Designing a nanobody against a Kerstersia DUF3617 family protein

The target was this DUF3617 family protein, or possibly one domain of it: MKLSQFAVAASLAVLSSQGQAAQYPFADLQAFQGLENGLWHWTMTTQPRQPVIPDQDQRRCVDIARSLERAMQEIQKNAPQCAIQVQSDTAERAELSSQCPAMQIMPGIAVPAMQISYLVQRLGKNEIQVVATAPNFLTGSGNLSFRHQAQRLGACPQQ

The starting binder was this nanobody: QVQLVESGGGLVQAGGSLRLSCAASGFDGIIPYVRWYRQAPGKEREWVAAINTFDGSTYYADSVKGRFTISRDNAKNTVYLQMNSLKPEDTAVYYCNVLSLSGLGPLVSYWGQGTQVTVSA

Modelled complex:
Amino acid sequence: MKLSQFAVAASLAVLSSQGQAAQYPFADLQAFQGLENGLWHWTMTTQPRQPVIPDQDQRRCVDIARSLERAMQEIQKNAPQCAIQVQSDTAERAELSSQCPAMQIMPGIAVPAMQISYLVQRLGKNEIQVVATAPNFLTGSGNLSFRHQAQRLGACPQQ
Amino acid sequence: QVQLVESGGGLVQAGGSLRLSCAASGFDGIIPYVRWYRQAPGKEREWVAAINTFDGSTYYADSVKGRFTISRDNAKNTVYLQMNSLKPEDTAVYYCNVLSLSGLGPLVSYWGQGTQVTVSA
Repeated sequence: MKLSQFAVAASLAVLSSQGQAAQYPFADLQAFQGLENGLWHWTMTTQPRQPVIPDQDQRRCVDIARSLERAMQEIQKNAPQCAIQVQSDTAERAELSSQCPAMQIMPGIAVPAMQISYLVQRLGKNEIQVVATAPNFLTGSGNLSFRHQAQRLGACPQQ
Repeated sequence: QVQLVESGGGLVQAGGSLRLSCAASGFDGIIPYVRWYRQAPGKEREWVAAINTFDGSTYYADSVKGRFTISRDNAKNTVYLQMNSLKPEDTAVYYCNVLSLSGLGPLVSYWGQGTQVTVSA
């Protein structure tokens, strides 16, 4: 699956594309500065575990700036318009939220408007974790969290 | 990179059948909903059918109930629309729409390019 760096970058791009009082380019968060290009290992798990949402475990070469640009373009084109706020932004940790509008799935069925909370943690020079938490739309109660963890393994192999 | 590939459209006489396919690739995780829409010349795009891939529930617009069946191949992220007893008023461009769960919380909507279905009298 090719979306591991995209999933992380998509979070970044959605947050970064707001122009107004929103100052939320994920790329501009202190915790994202200084990440190096190379071979990255990305994982994603859910809490609580959801069998219908399989864990992800991928390795791929990442050009950080290019990946963010692609994700921003894709998000701008396809994502709902969410209002985004940064609650805190430090080199080690960032907290953000987004308020997203309802989405109609079909006549009579919609995903309600919701707030999504993001916790970004820089765990090392080339290691970052993003946890996105939203109401659990699968069960109708409680929260569902997506934990993304990424770390650089080294330089990309030469071709 | 996300791709949706629709196929199976064509010209068919009234009373005939067609099977449309929507193959999705490049999505991280899973696709909770796949929807079919159609747009006839000079008309607004209208919803036709949907499937919830988590529990398999299917939903249809009144105009196609009993004639169209949406189904999926769980292993391939491919969704089908079996269209039977086709009528000239079913003539339209048919669009696959995917609601993707990317791990960011909100569902993200993706559209295919469409496939033409023409039903002759």

Residues are numbered sequentially along each chain, without antibody numbering conventions. The target site was largely hydrophobic, spanning a helix (including M72, I75 and N78), strands (including M103 to M106, Y118, F146 and H148) and loops (including V52, I53, F137 and L138). The binder's CDR3 lay against the helix and strands, while CDR1, CDR2 and framework W47 gathered around target I105 and M106 and the loops.

Every structure here, and every gain, loss or tie, was a computational estimate rather than a measurement. Each design made replacements in the template, meaning the best binder up to that point.

The G103→T design, altered in CDR3, seemed by prediction to bind more strongly than the starting template. Glycine had offered only a backbone hydrogen bond to target H148. Threonine kept it and added contact with target M44 and F146, while the pose shifted and binder L104 reached target I75. The small branched side chain probably filled unused space. This design became the template.

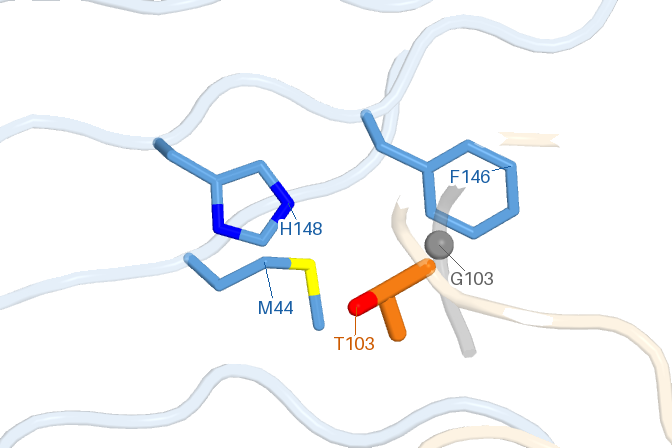
G103→T beside target M44, F146 and H148, with the old side chain gray, the new one orange and target residues blue. Each close-up shows one of several predicted models, with close polar atoms joined by dashes; the text goes by what most predictions agree on, which may be fewer bonds.

My read on G105→R/S109→E, both in CDR3, was a large predicted loss in affinity. G105 had only grazed target I116 and F146, whereas arginine pressed against target I75, A79 and C82 in a shifted pose. Position 109 lost its backbone hydrogen bond with target N78. A bulky charge may have suited these nonpolar surroundings poorly, but either replacement could have contributed.

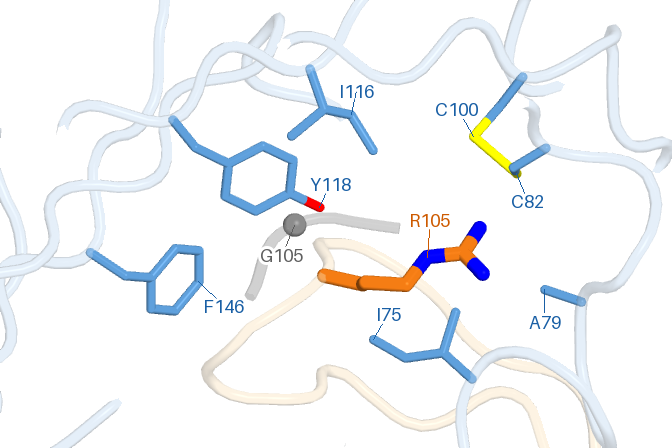
G105→R near target I75, A79, C82, I116 and F146.

Following L104→F in CDR3, the binder was expected to hold about as tightly as the template. Phenylalanine preserved leucine's contacts with target M72, I75 and H148 and its backbone hydrogen bond to target Y118, and also reached target L68. The pocket apparently accepted a larger hydrophobe without rewarding it, so leucine stayed.

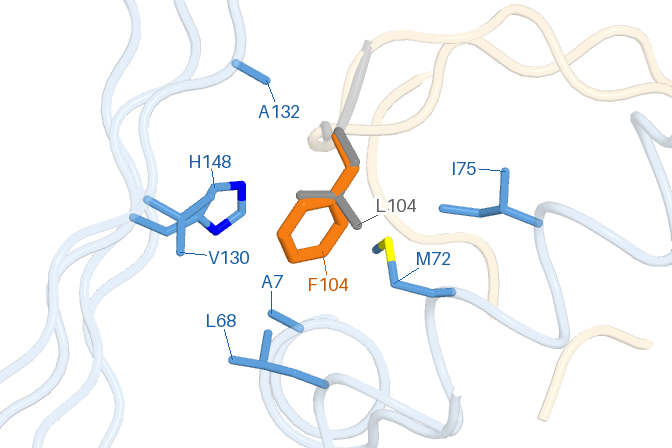
L104→F among target L68, M72, I75 and H148.

Under L104→N, computed affinity fell sharply. The backbone bond to target Y118 survived, but the contacts with target M72, I75 and H148 vanished, as did binder S109's bond with target N78. Asparagine is nearly leucine's size but polar, which suggested that hydrophobic burial mattered here.

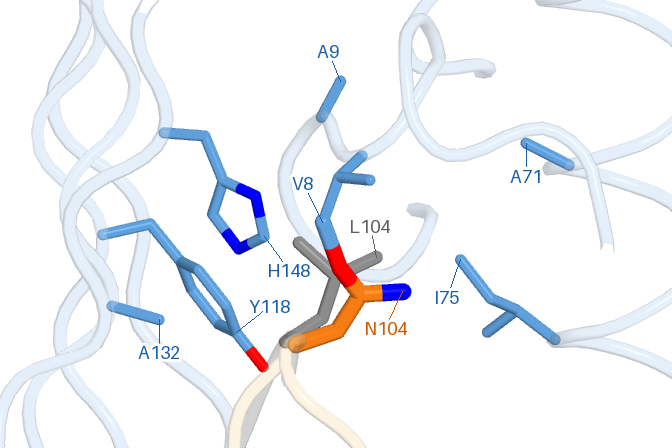
L104→N near target I75, Y118 and H148.

The model indicated that L107→I in CDR3 left the interface about as strong as before. Both isomers rested against target M103, V111 and F137, so this patch seemed indifferent to where the side chain branched. The template kept leucine.

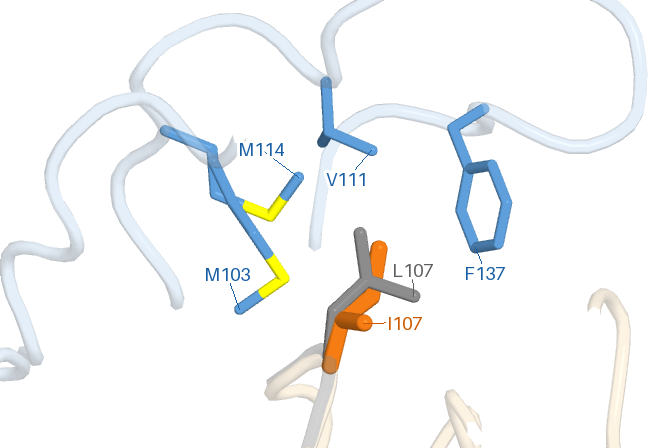
L107→I beside target M103, V111 and F137.

The S109→T design appeared, as modelled, to bind about as strongly as the template. Threonine retained the backbone-to-backbone hydrogen bond with target N78, although binder Y110 lost touch with target E74. The extra methyl group found no evident partner, and serine stayed.

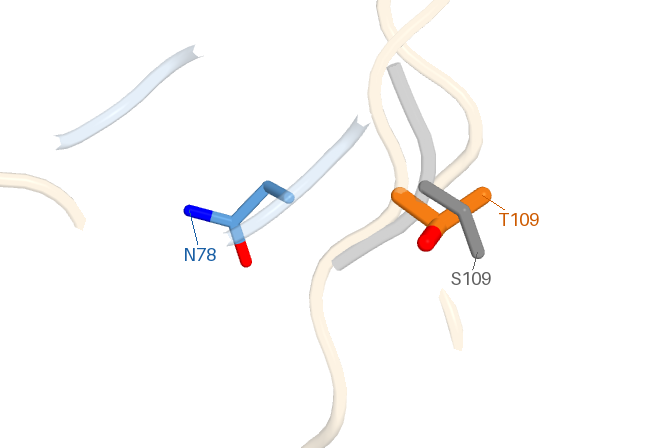
S109→T beside target N78.

For R35→I/S109→I, the prediction was a steep drop in affinity. In CDR1, R35 had both lain against target I105 and hydrogen-bonded to its backbone; isoleucine kept only the nonpolar contact. Binder I109 traded the bond with target N78 for contact with target M103, and binder Y33 left target I105 and M106. Binder Y37 gained a bond to the target I105 backbone, apparently without making up for these losses, which could not be pinned on either replacement alone.

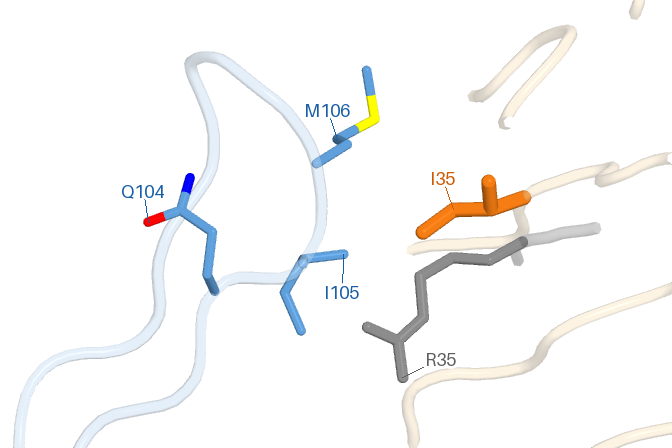
R35→I beside target Q104, I105 and M106.

Following I30→M in CDR1, binding was expected to be about as tight as the template's. Methionine covered the same target residues, V52, I53 and L138, suggesting that this loop surface took a flexible hydrophobe as readily as a branched one. Isoleucine was retained.

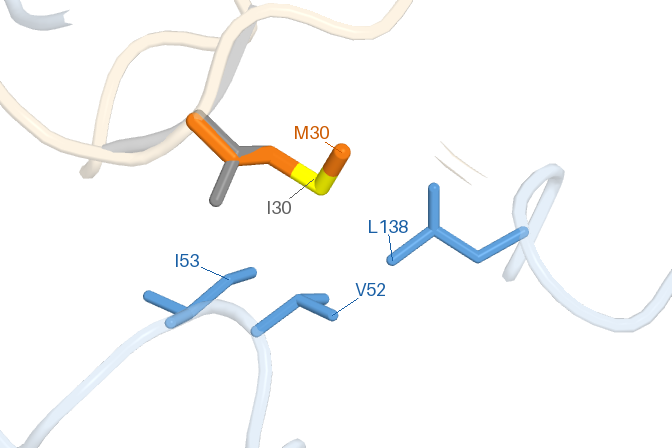
I30→M against target V52, I53 and L138.

Under R35→Q/L99→T, predicted affinity declined. Glutamine preserved the hydrogen bond to the target I105 backbone but lost arginine's nonpolar contact with that residue. In CDR3, threonine only brushed target M103 and I105, which leucine had covered, and binder S109 lost its bond with target N78. Thinner hydrophobic coverage from the two replacements together was a plausible cause.

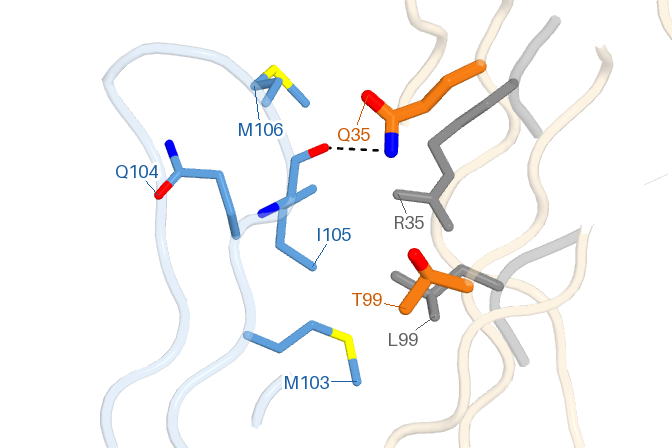
R35→Q/L99→T near target M103, Q104, I105 and M106.

The model suggested that F54→I/S109→N strengthened the interface. In CDR2, phenylalanine had leaned on target L138, while isoleucine merely skimmed target V52 and L138. Asparagine lost the backbone bond with target N78, staying only loosely near it and target M103. Binder Y33 gained contact with target F137, but binder L99 and Y110 lost target M103 and E74, respectively. The contacts did not readily explain the gain. With both replacements, this design became the template.

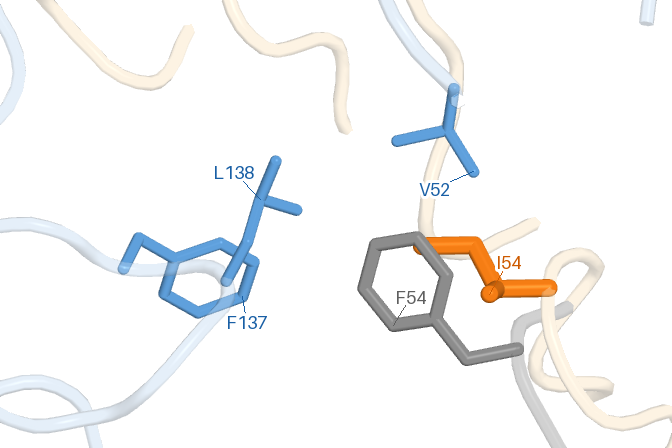
F54→I near target V52, F137 and L138.

The L104→D design seemed, in the computation, to bind far less strongly than the template. Leucine had nestled against target A71, M72 and I75, with its backbone bonded to target Y118. With aspartate, no reliable binding arrangement emerged. Burying a charge among those side chains would be costly, consistent with the asparagine result.

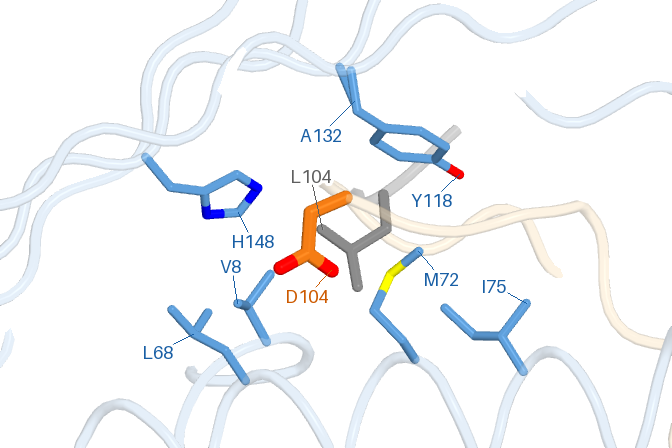
L104→D, laid onto the earlier design's pose, near target M72, I75 and Y118.

I read G105→Q as a large predicted loss in affinity. Glycine had sat lightly against target I116, A134 and F146. Glutamine added a hydrogen bond to target Y118, but its binder neighbours P106 and V108 both lost target I75. As with arginine, a long side chain probably disturbed how CDR3 sat, costing more than the new contact returned.

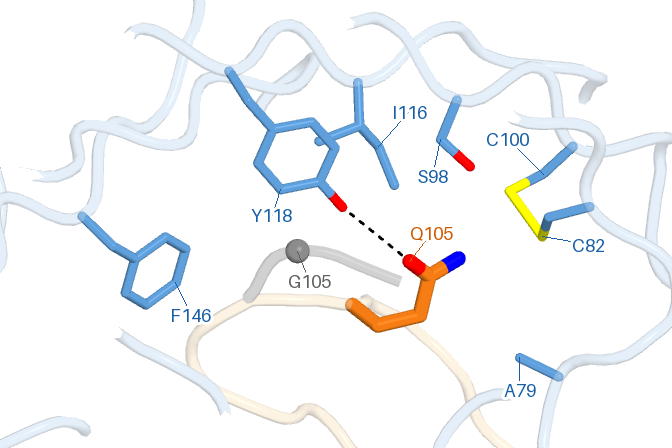
G105→Q near target I116, Y118 and F146.

Following Y33→G/Y110→V, the binder was expected to hold much less tightly. In CDR1, Y33 had spanned target I105, M106 and F137, while Y110 in CDR3 had rested on target N78. The design could not be placed on the target with confidence. Removing both aromatic rings likely stripped away important surface, though their separate shares were unknown.

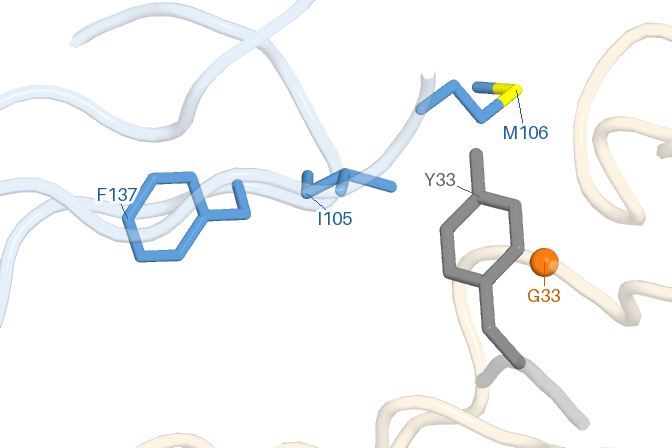
Y33→G beside target I105, M106 and F137.

Under L104→F/N109→S, computed affinity hardly moved. Phenylalanine again reached target L68, M72, I75 and H148, giving up target A71, and serine, like asparagine, only grazed target N78. Since L104→F had been neutral before, this hinted that asparagine was not essential to the earlier gain. The template was unchanged.

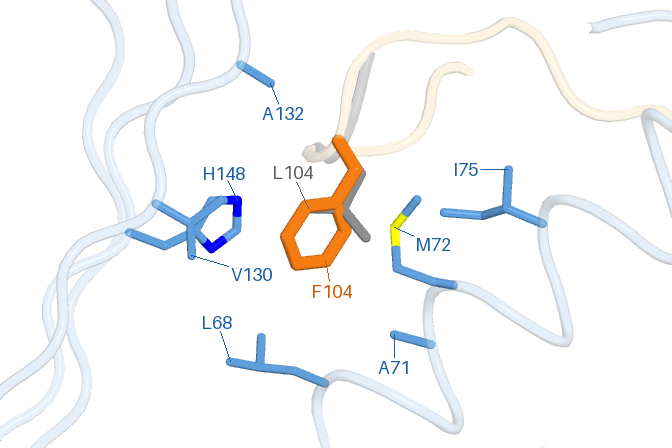
L104→F among target L68, A71, M72, I75 and H148.

The model had D28→M/G29→K, both in CDR1, weakening the interface. Aspartate had contacted target F6, whereas methionine only brushed target Q56, and neither residue at 29 engaged the target steadily. The pose shifted: binder P32 and Y33 lost target F137, and binder W47 lost target M106. New contacts from binder I30, I31 and L99 apparently did not compensate. The pair may have acted by reshaping the loop.

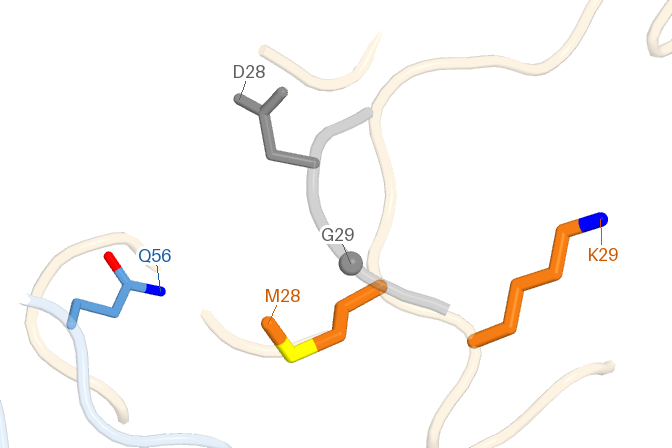
D28→M/G29→K near target Q56, with the old binder laid onto the new pose.

The best design overall carried F54→I/G103→T/S109→N, had a confidently modelled interface, and was predicted to bind far better than the start: QVQLVESGGGLVQAGGSLRLSCAASGFDGIIPYVRWYRQAPGKEREWVAAINTIDGSTYYADSVKGRFTISRDNAKNTVYLQMNSLKPEDTAVYYCNVLSLSTLGPLVNYWGQGTQVTVSA

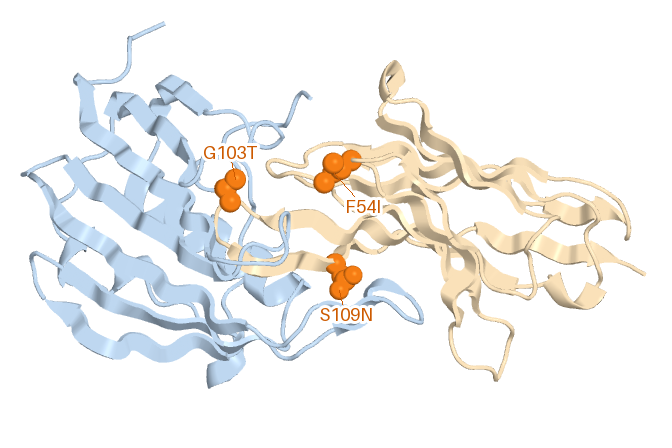
The final complex, with the target pale blue, the binder pale orange and side chains differing from the start as orange spheres.

The predictions favored a binder whose CDR3 fitted closely into the target's hydrophobic surface. They preferred threonine over glycine at binder 103, against target M44 and F146; leucine or phenylalanine at 104, against target M72 and I75; and glycine at 105. Backbone hydrogen bonds to target H148 and Y118 accompanied this fit. Binder 30 and 107 accepted similar aliphatic side chains, while 109 tolerated small polar ones. Isoleucine at 54 was favored, though only tested alongside a second replacement.

Around target M103, I105 and M106, the predictions supported keeping binder Y33's ring, L99's hydrophobic bulk and R35's combination of packing and hydrogen bonding. Those positions, like binder D28, G29 and Y110, were only changed in pairs, so the case for keeping each was less certain. The clearest things to avoid were a polar or charged residue at binder 104 and a long side chain at 105, even one offering a new hydrogen bond.